Client: The target is a type II toxin-antitoxin system RelE/ParE family toxin from Weeksellaceae.

Target sequence: MVEKIIWTTQAKNELFDILDYWKNRNKSTIYSQKLFQLIQNQINLIILFPEIGRKTNFEDVRVKIIKEYLLFYEVKDSNLYILTIKSSKQNPNKFRIK

Starting minibinder: NPVDLKGASLPMKLLLEDFAMALKDEHPEEVLRVIAQMLKYGIKTKNPADKKVVKQSVKLYKKFKKKNGKKMDKKGIKVVDKLIKEFKASQ

Predicted complex (target, then binder):
């Protein structure tokens, strides 16, 4: 059972940049708010079904597609780690954790 | 949305939302992963509304497979077909 959600600093910054990108592009927060809600719903789904995401080349790291984004995550010691969020145009096999 | 959600649990509603997105965006790998999870949940749940959502989602999955089957991983299809049989047996 997942007890805690831990965002890496990288993932937090990437989320902020994604939401800011859409706000500036659309000159409105409407899509940014919708995208944020969708990401939250996907995290809730992962909490309930940790194996829902595709396995990656890195052991224990999975990826979930959310619109054009790839959310990389790992469940370890009852923690859900949100590792990074990348564009889906990037090759998921190039995933790197720093 | 052709799937009736009345009385469905929050876990099943979230699975269906994800399934609908995978179908709309035509992501065959995601369709296979999500319907498999819906079936696994549907086998274990005692909620009749959740079982109804799974039944309706299997119909949508079969339509998707008929249209897109050549693009779909055959091992994944076999896994889902097995889960469909198990789900029907659990009714």

Consultant: Every structure and every effect on binding here is computed, and none is measured.

Client: What does p.Lys6Ser do? The binder's Lys6 lies in a loop, with no steady target contact.

Consultant: It is predicted to be very harmful, so the starting design remains the incumbent. The variant has no reliable placement on the target, which the contacts don't explain.

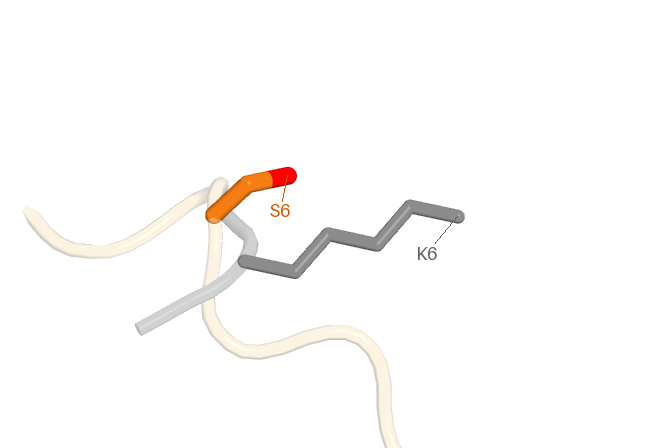
The p.Lys6Ser site on the incumbent's pose, with the old side chain gray, the new one orange and no target residue near enough to appear in blue. In every panel, a dashed line is a polar contact in that particular model; the text follows the consensus of the predictions, so the two can differ.

Client: And p.Gln37Phe? Gln37, in the binder's second helix, rests against the target's Phe49 and Ile52.

Consultant: That is predicted to be harmless, with no real gain, and isn't kept. The ring adds the target's Glu51, but the binder shifts. New hydrogen bonds form elsewhere while its Pro11 and Leu15 leave Phe49, so gains and losses may cancel.

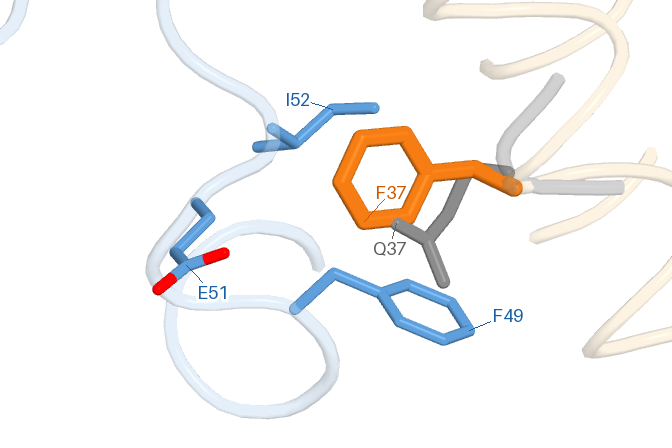
The p.Gln37Phe substitution with the target's Phe49, Glu51 and Ile52.

Client: What about p.Asp18Leu + p.Glu30His + p.Gln37Val? The binder's Asp18 and Glu30 both form salt bridges with the target's Lys64. Asp18 also meets Gln42 and Leu45, Glu30 meets Ile65, and Gln37 meets Phe49 and Ile52.

Consultant: The set is predicted to be strongly harmful and is dropped. No dependable pose emerges. Removing both acidic partners of Lys64 could be responsible, but the substitutions can't be separated.

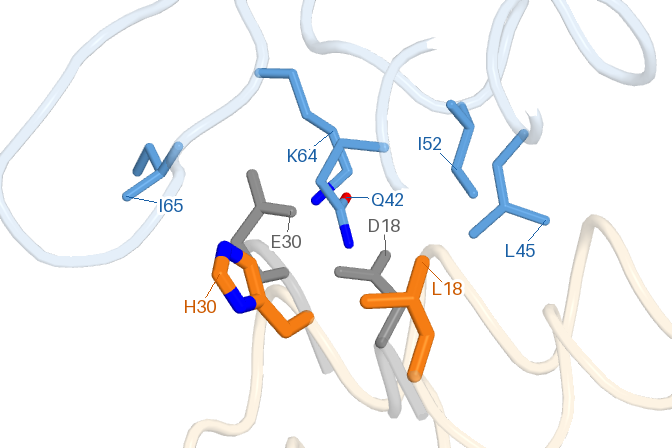
The p.Asp18Leu and p.Glu30His substitutions among the target's Gln42, Leu45, Ile52, Lys64 and Ile65.

Client: Take p.Glu17Gln + p.His27Tyr + p.Gln37Phe. Glu17, in the binder's first helix, hydrogen-bonds to the target's Asn41. His27, in a loop, grazes the target's Ile65, and Gln37 sits as before.

Consultant: This combination is predicted to be very helpful and becomes the incumbent. Gln17 keeps the hydrogen bond and also packs against Asn41. Tyr27 lies on Ile65 and hydrogen-bonds to the backbone of the target's Lys67, while Phe37 covers Phe49, Glu51 and Ile52. Since Phe37 alone changed little, the gain probably needs one or both of the others.

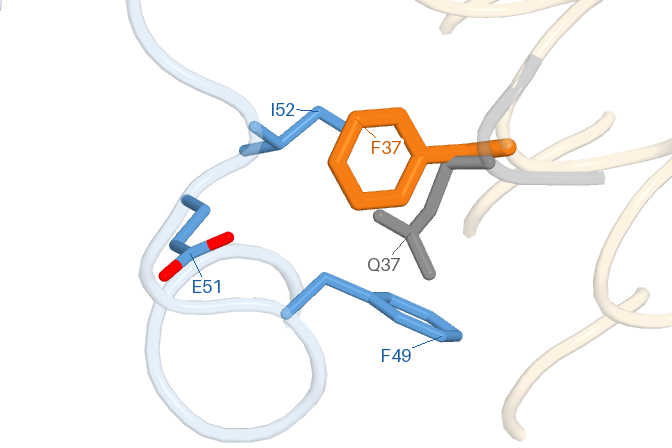
The p.Gln37Phe substitution in this variant, beside the target's Phe49, Glu51 and Ile52.

Client: How does p.Leu15Phe fare? Leu15, in the binder's first helix, presses on the target's Leu45 and Phe49.

Consultant: It is predicted to be very harmful, and leucine stays. Phenylalanine keeps both partners and reaches the target's Ile52, but the binder's Asp18 loses its hydrogen bond to Gln42. The ring may be the wrong shape for this hydrophobic patch, despite touching more of it.

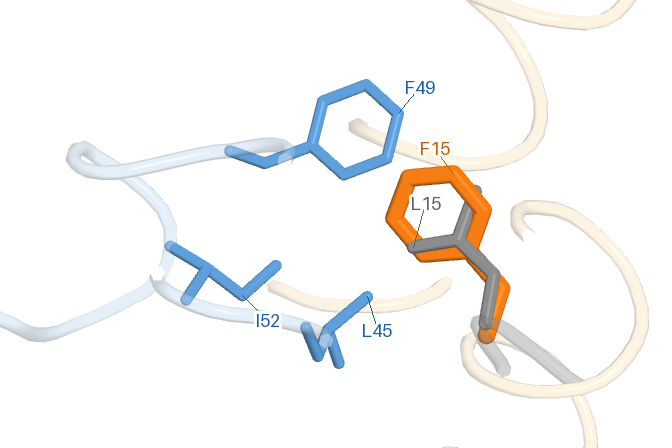
The p.Leu15Phe substitution with the target's Leu45, Phe49 and Ile52.

Client: And p.Tyr41Glu? The binder's Tyr41, in the second helix, also leans on the target's Phe49.

Consultant: The swap is predicted to be harmless, leaving the incumbent in place. Glutamate still touches Phe49, perhaps through its nonpolar stem, so an aromatic ring seems unnecessary here.

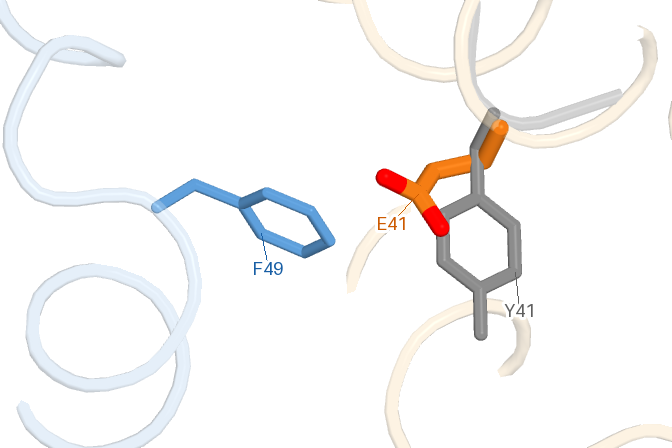
The p.Tyr41Glu substitution next to the target's Phe49.

Client: What of p.Leu10Gln? Leu10, in the binder's first helix, has no lasting contact with the target.

Consultant: It is predicted to be helpful and joins the incumbent. Gln10 makes no steady contact either, but the binder's Leu14 regains packing against the target's Asn41, lost with the earlier triple substitution. The effect may be indirect, through the seating of the helix.

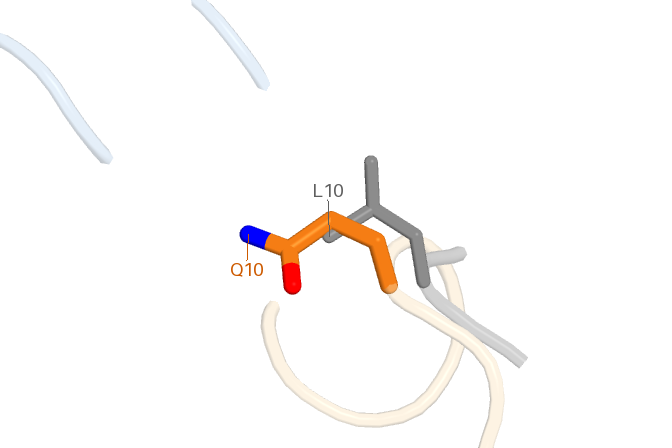
The p.Leu10Gln substitution, with no target residue close enough to draw.

Client: Consider p.Leu15Lys + p.Glu29Asp + p.Phe37Ala. The binder's Leu15 sits on the target's Leu45 and Phe49, Glu29 only brushes Arg54, and Phe37 spans Phe49, Glu51 and Ile52.

Consultant: Together they are predicted to be severely harmful, and none is retained. The binder finds no convincing position. Putting a charge on the hydrophobic patch while removing a ring from it is a plausible cause, though no one substitution can be blamed.

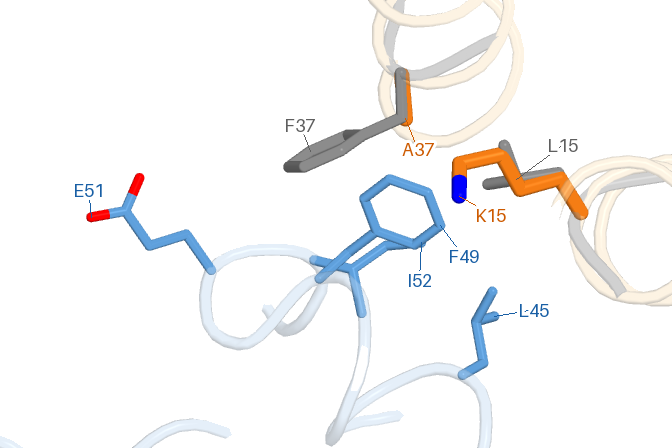
The p.Leu15Lys and p.Phe37Ala substitutions laid onto the incumbent's pose, near the target's Leu45, Phe49, Glu51 and Ile52.

Client: What happens with p.Arg33Leu? Arg33, in the binder's second helix, runs along the target's Ile52, Gly53 and Arg54.

Consultant: This one is predicted to be harmful, so arginine stays. Leucine reaches only Arg54, and the binder's Leu14 slips off the target's Asn41. Arginine's length probably lets it cover this loop, even with positive charge nearby.

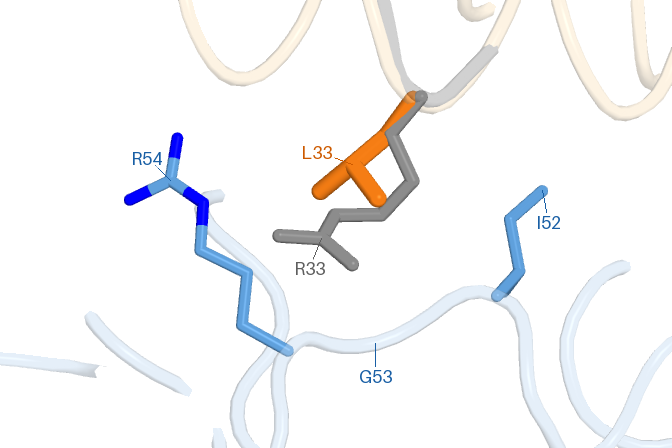
The p.Arg33Leu substitution beside the target's Ile52, Gly53 and Arg54.

Client: And p.Leu15Met, at the binder leucine that touches the target's Leu45 and Phe49?

Consultant: Although chemically mild, it is predicted to be very harmful and is rejected. Methionine holds Phe49 but loses Leu45. Taken with the phenylalanine result, this suggests that the site needs leucine's branched shape as well as its hydrophobicity.

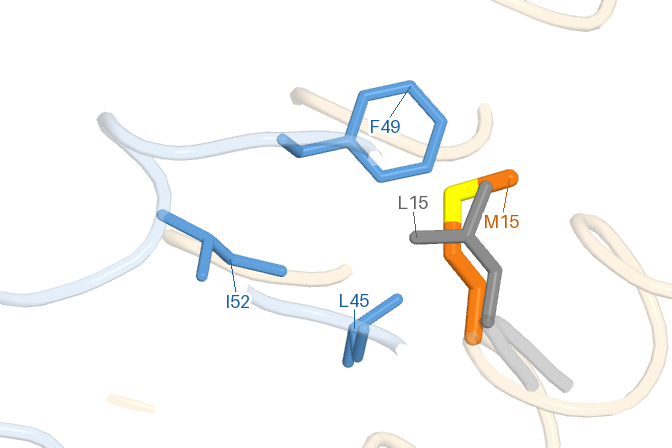
The p.Leu15Met substitution with the target's Leu45, Phe49 and Ile52.

Client: How about p.Met21Tyr? Met21, in the binder's first helix, contacts the target's Leu38 and Lys67.

Consultant: Tyrosine is predicted to be harmful there and isn't adopted. It touches only Leu38, and the binder's Asp25 loses a salt bridge to Lys67. The bulky, rigid ring may disturb that corner of the interface.

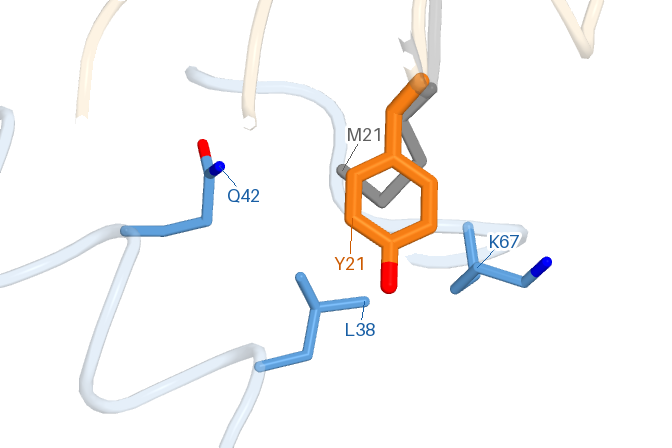
The p.Met21Tyr substitution near the target's Leu38, Gln42 and Lys67.

Client: What does p.Tyr27Val do? The binder's Tyr27 lies on the target's Ile65 and hydrogen-bonds to the Lys67 backbone.

Consultant: It is predicted to be highly harmful, so Tyr27 remains. Valine hardly reaches Ile65 and has no side-chain group for the hydrogen bond. The binder's Gln17 also loses its packing on Asn41. Tyrosine's reach and hydroxyl probably make it an anchor.

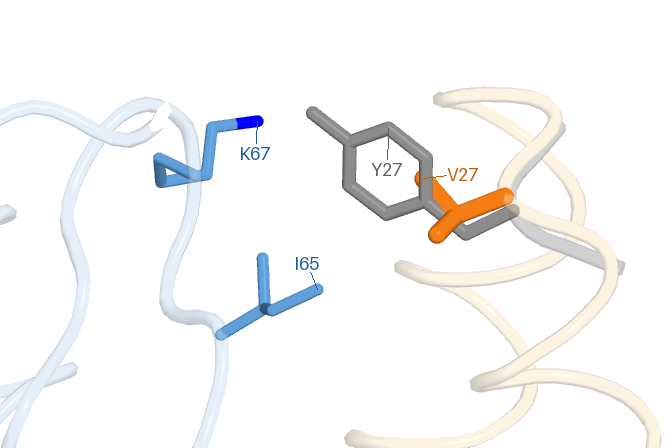
The p.Tyr27Val substitution with the target's Ile65 and Lys67.

Client: And p.Phe37Leu? The binder's Phe37 still covers the target's Phe49, Glu51 and Ile52.

Consultant: That is predicted to be very harmful, and the incumbent stands. Leucine meets the same residues, but farther off the binder loses Gln17's packing on the target's Asn41 and Asp25's salt bridge with Lys67. The ring may help seat this version of the binder, although it offered no advantage over glutamine in the starting design.

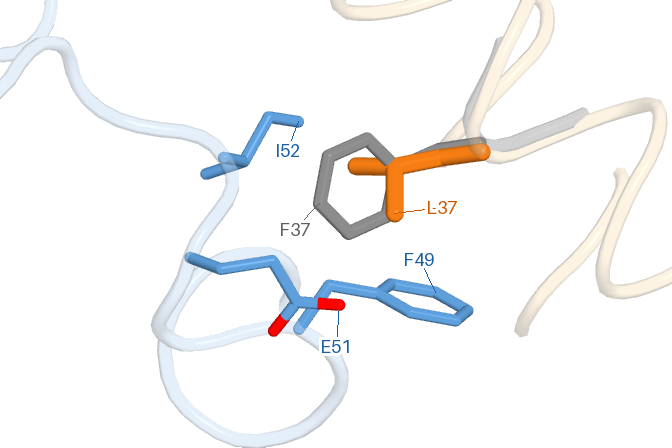
The p.Phe37Leu substitution against the target's Phe49, Glu51 and Ile52.

Client: What about p.Glu30Thr + p.Arg33Phe + p.Phe37Tyr, all in the binder's second helix? Glu30 pairs with the target's Lys64, Arg33 follows Ile52 through Arg54, and Phe37 rests on Phe49, Glu51 and Ile52.

Consultant: The trio is predicted to be strongly harmful and is discarded. It yields no trustworthy pose. The lost salt bridge, the missing arginine or the added hydroxyl could each contribute.

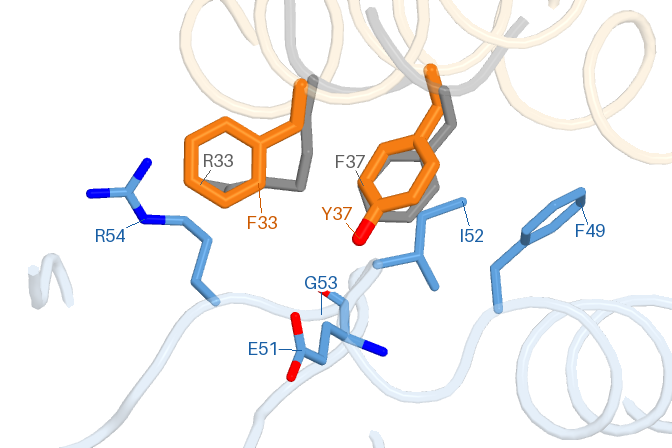
The p.Phe37Tyr and p.Arg33Phe substitutions with the target's Phe49, Glu51, Ile52, Gly53 and Arg54.

Client: Take p.Asp18Ser. Asp18, in the binder's first helix, hydrogen-bonds to the target's Gln42, touches Leu45 and forms a salt bridge with Lys64.

Consultant: Serine is predicted to be helpful, giving a new incumbent. Its only contact is a hydrogen bond to Lys64, but the binder's Gln17 now packs against the target's Leu38. A smaller side chain may let the helix settle better, outweighing the lost salt bridge.

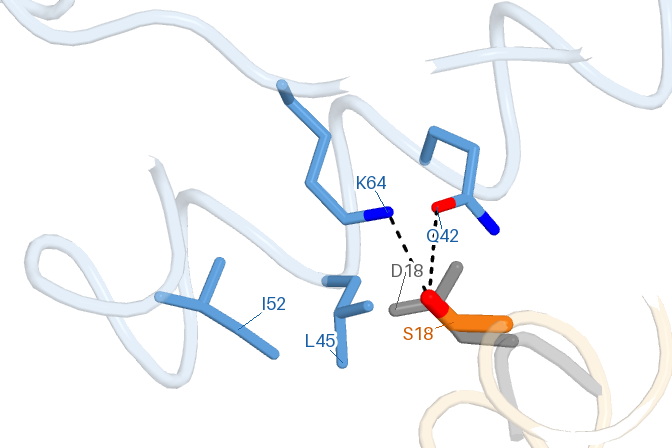
The p.Asp18Ser substitution among the target's Gln42, Leu45, Ile52 and Lys64.

Client: And p.Leu15Pro, again where the binder meets the target's Leu45 and Phe49?

Consultant: It is predicted to be very harmful, so Leu15 stays. Proline keeps Leu45 but loses Phe49. It probably fills the site poorly, and with no backbone hydrogen to donate, it may also distort the helix.

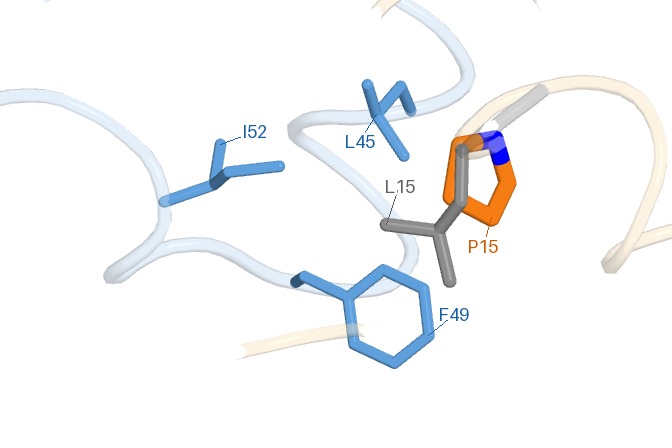
The p.Leu15Pro substitution with the target's Leu45, Phe49 and Ile52.

Client: How does p.Met21Leu compare? The binder's Met21 now touches the target's Leu38, Gln42, Ile66 and Lys67.

Consultant: The change is predicted to be harmless, but brings no gain and isn't carried forward. Leucine retains only Leu38, so the other contacts seem dispensable. Tyrosine also kept only Leu38, which suggests its penalty came from bulk or the lost salt bridge nearby.

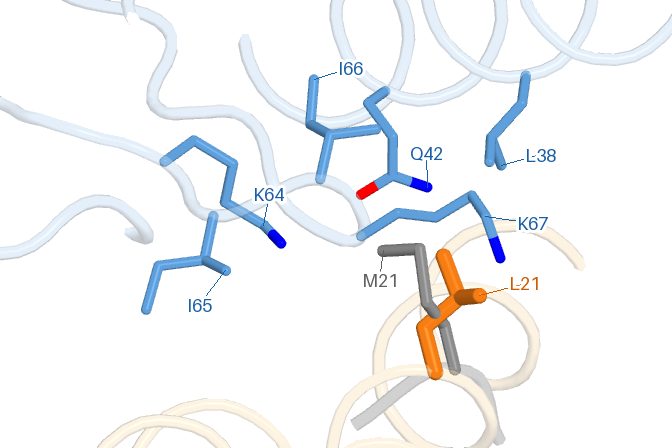
The p.Met21Leu substitution near the target's Leu38, Gln42, Ile66 and Lys67.

Client: What of p.Pro11Tyr + p.Leu14Ser + p.Phe37Tyr? The binder's Pro11 sits against the target's Leu48 and Phe49, Leu14 against Asn41, Asn44 and Leu45, and Phe37 against Phe49, Glu51 and Ile52.

Consultant: These are predicted to be severely harmful together, and the incumbent is unchanged. No reliable complex appears. Tyr11 might crowd the surface while Ser14 removes hydrophobic packing, but their shares, and that of Tyr37, are unknown.

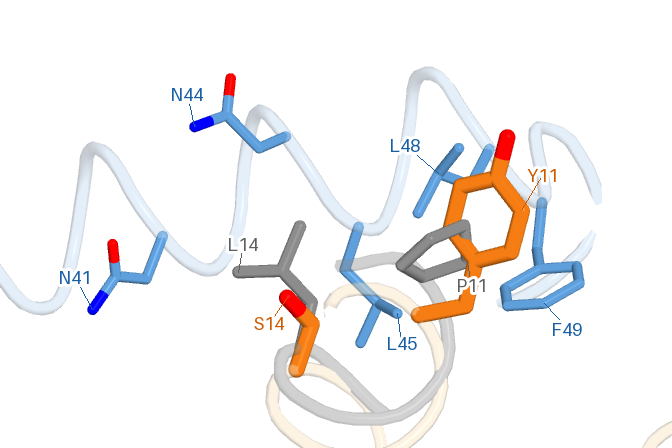
The p.Leu14Ser and p.Pro11Tyr substitutions with the target's Asn41, Asn44, Leu45, Leu48 and Phe49.

Client: And p.Ser18Gln? The binder's Ser18 hydrogen-bonds to the target's Lys64.

Consultant: Glutamine is predicted to be very harmful, so serine remains. Gln18 hydrogen-bonds to the target's Gln42 and Lys64 and packs against Leu45 and Lys64, yet the binder's Gln17 loses Leu38. As with aspartate, a larger side chain may keep the helix from settling, whatever contacts it adds.

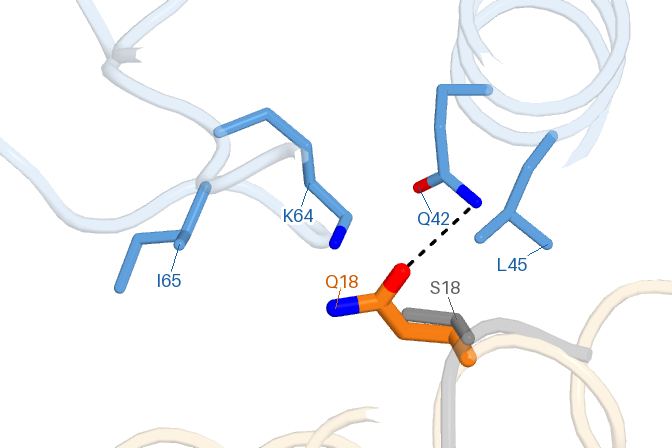
The p.Ser18Gln substitution among the target's Gln42, Leu45, Lys64 and Ile65.

Client: Which design is best overall?

Consultant: The one carrying p.Leu10Gln + p.Glu17Gln + p.Asp18Ser + p.His27Tyr + p.Gln37Phe. It is predicted to bind far better than the starting design, and its interface is modelled with confidence.

Final sequence: NPVDLKGASQPMKLLLQSFAMALKDEYPEEVLRVIAFMLKYGIKTKNPADKKVVKQSVKLYKKFKKKNGKKMDKKGIKVVDKLIKEFKASQ

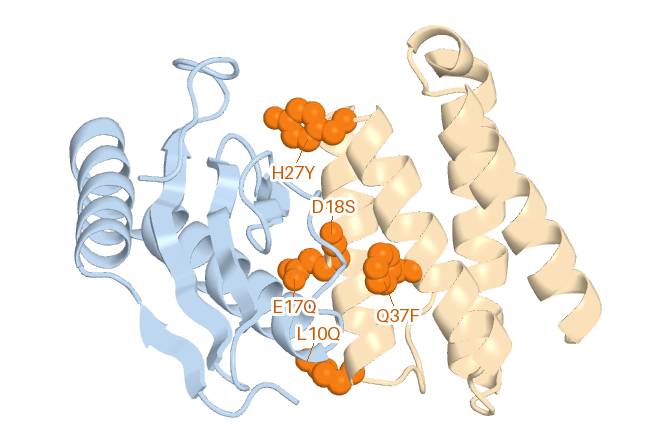
The whole final complex, with the target pale blue, the binder pale orange and the side chains that differ from the start as orange spheres.

Client: What does this target want from a binder?

Consultant: The predictions favor close-fitting hydrophobic cover of the target's Leu45, Leu48, Phe49 and Ile52. On the binder, that means leucine at 15 and, in this design, phenylalanine at 37. Pro11 and Leu14 add to the cover, though neither was changed alone.

Around that patch, they favor a tyrosine at binder position 27 to reach the target's Ile65 and Lys67 backbone, a small polar serine at 18 facing Lys64, and a long arginine at 33 along Ile52 to Arg54. The binder's Gln17 meets Leu38 and Asn41, and its Glu30 pairs with Lys64, but their individual worth is unresolved. Position 21 accepts methionine or leucine, and 41 accepts tyrosine or glutamate. Away from the contacts, the predictions prefer lysine to serine at 6 and glutamine to leucine at 10.

They argue against replacing the binder's Leu15, putting a larger side chain at 18 or a bulky ring at 21, and shrinking 27, 33 or 37. Extra contacts alone are a poor guide, since a side chain can touch more of this target and still weaken predicted binding.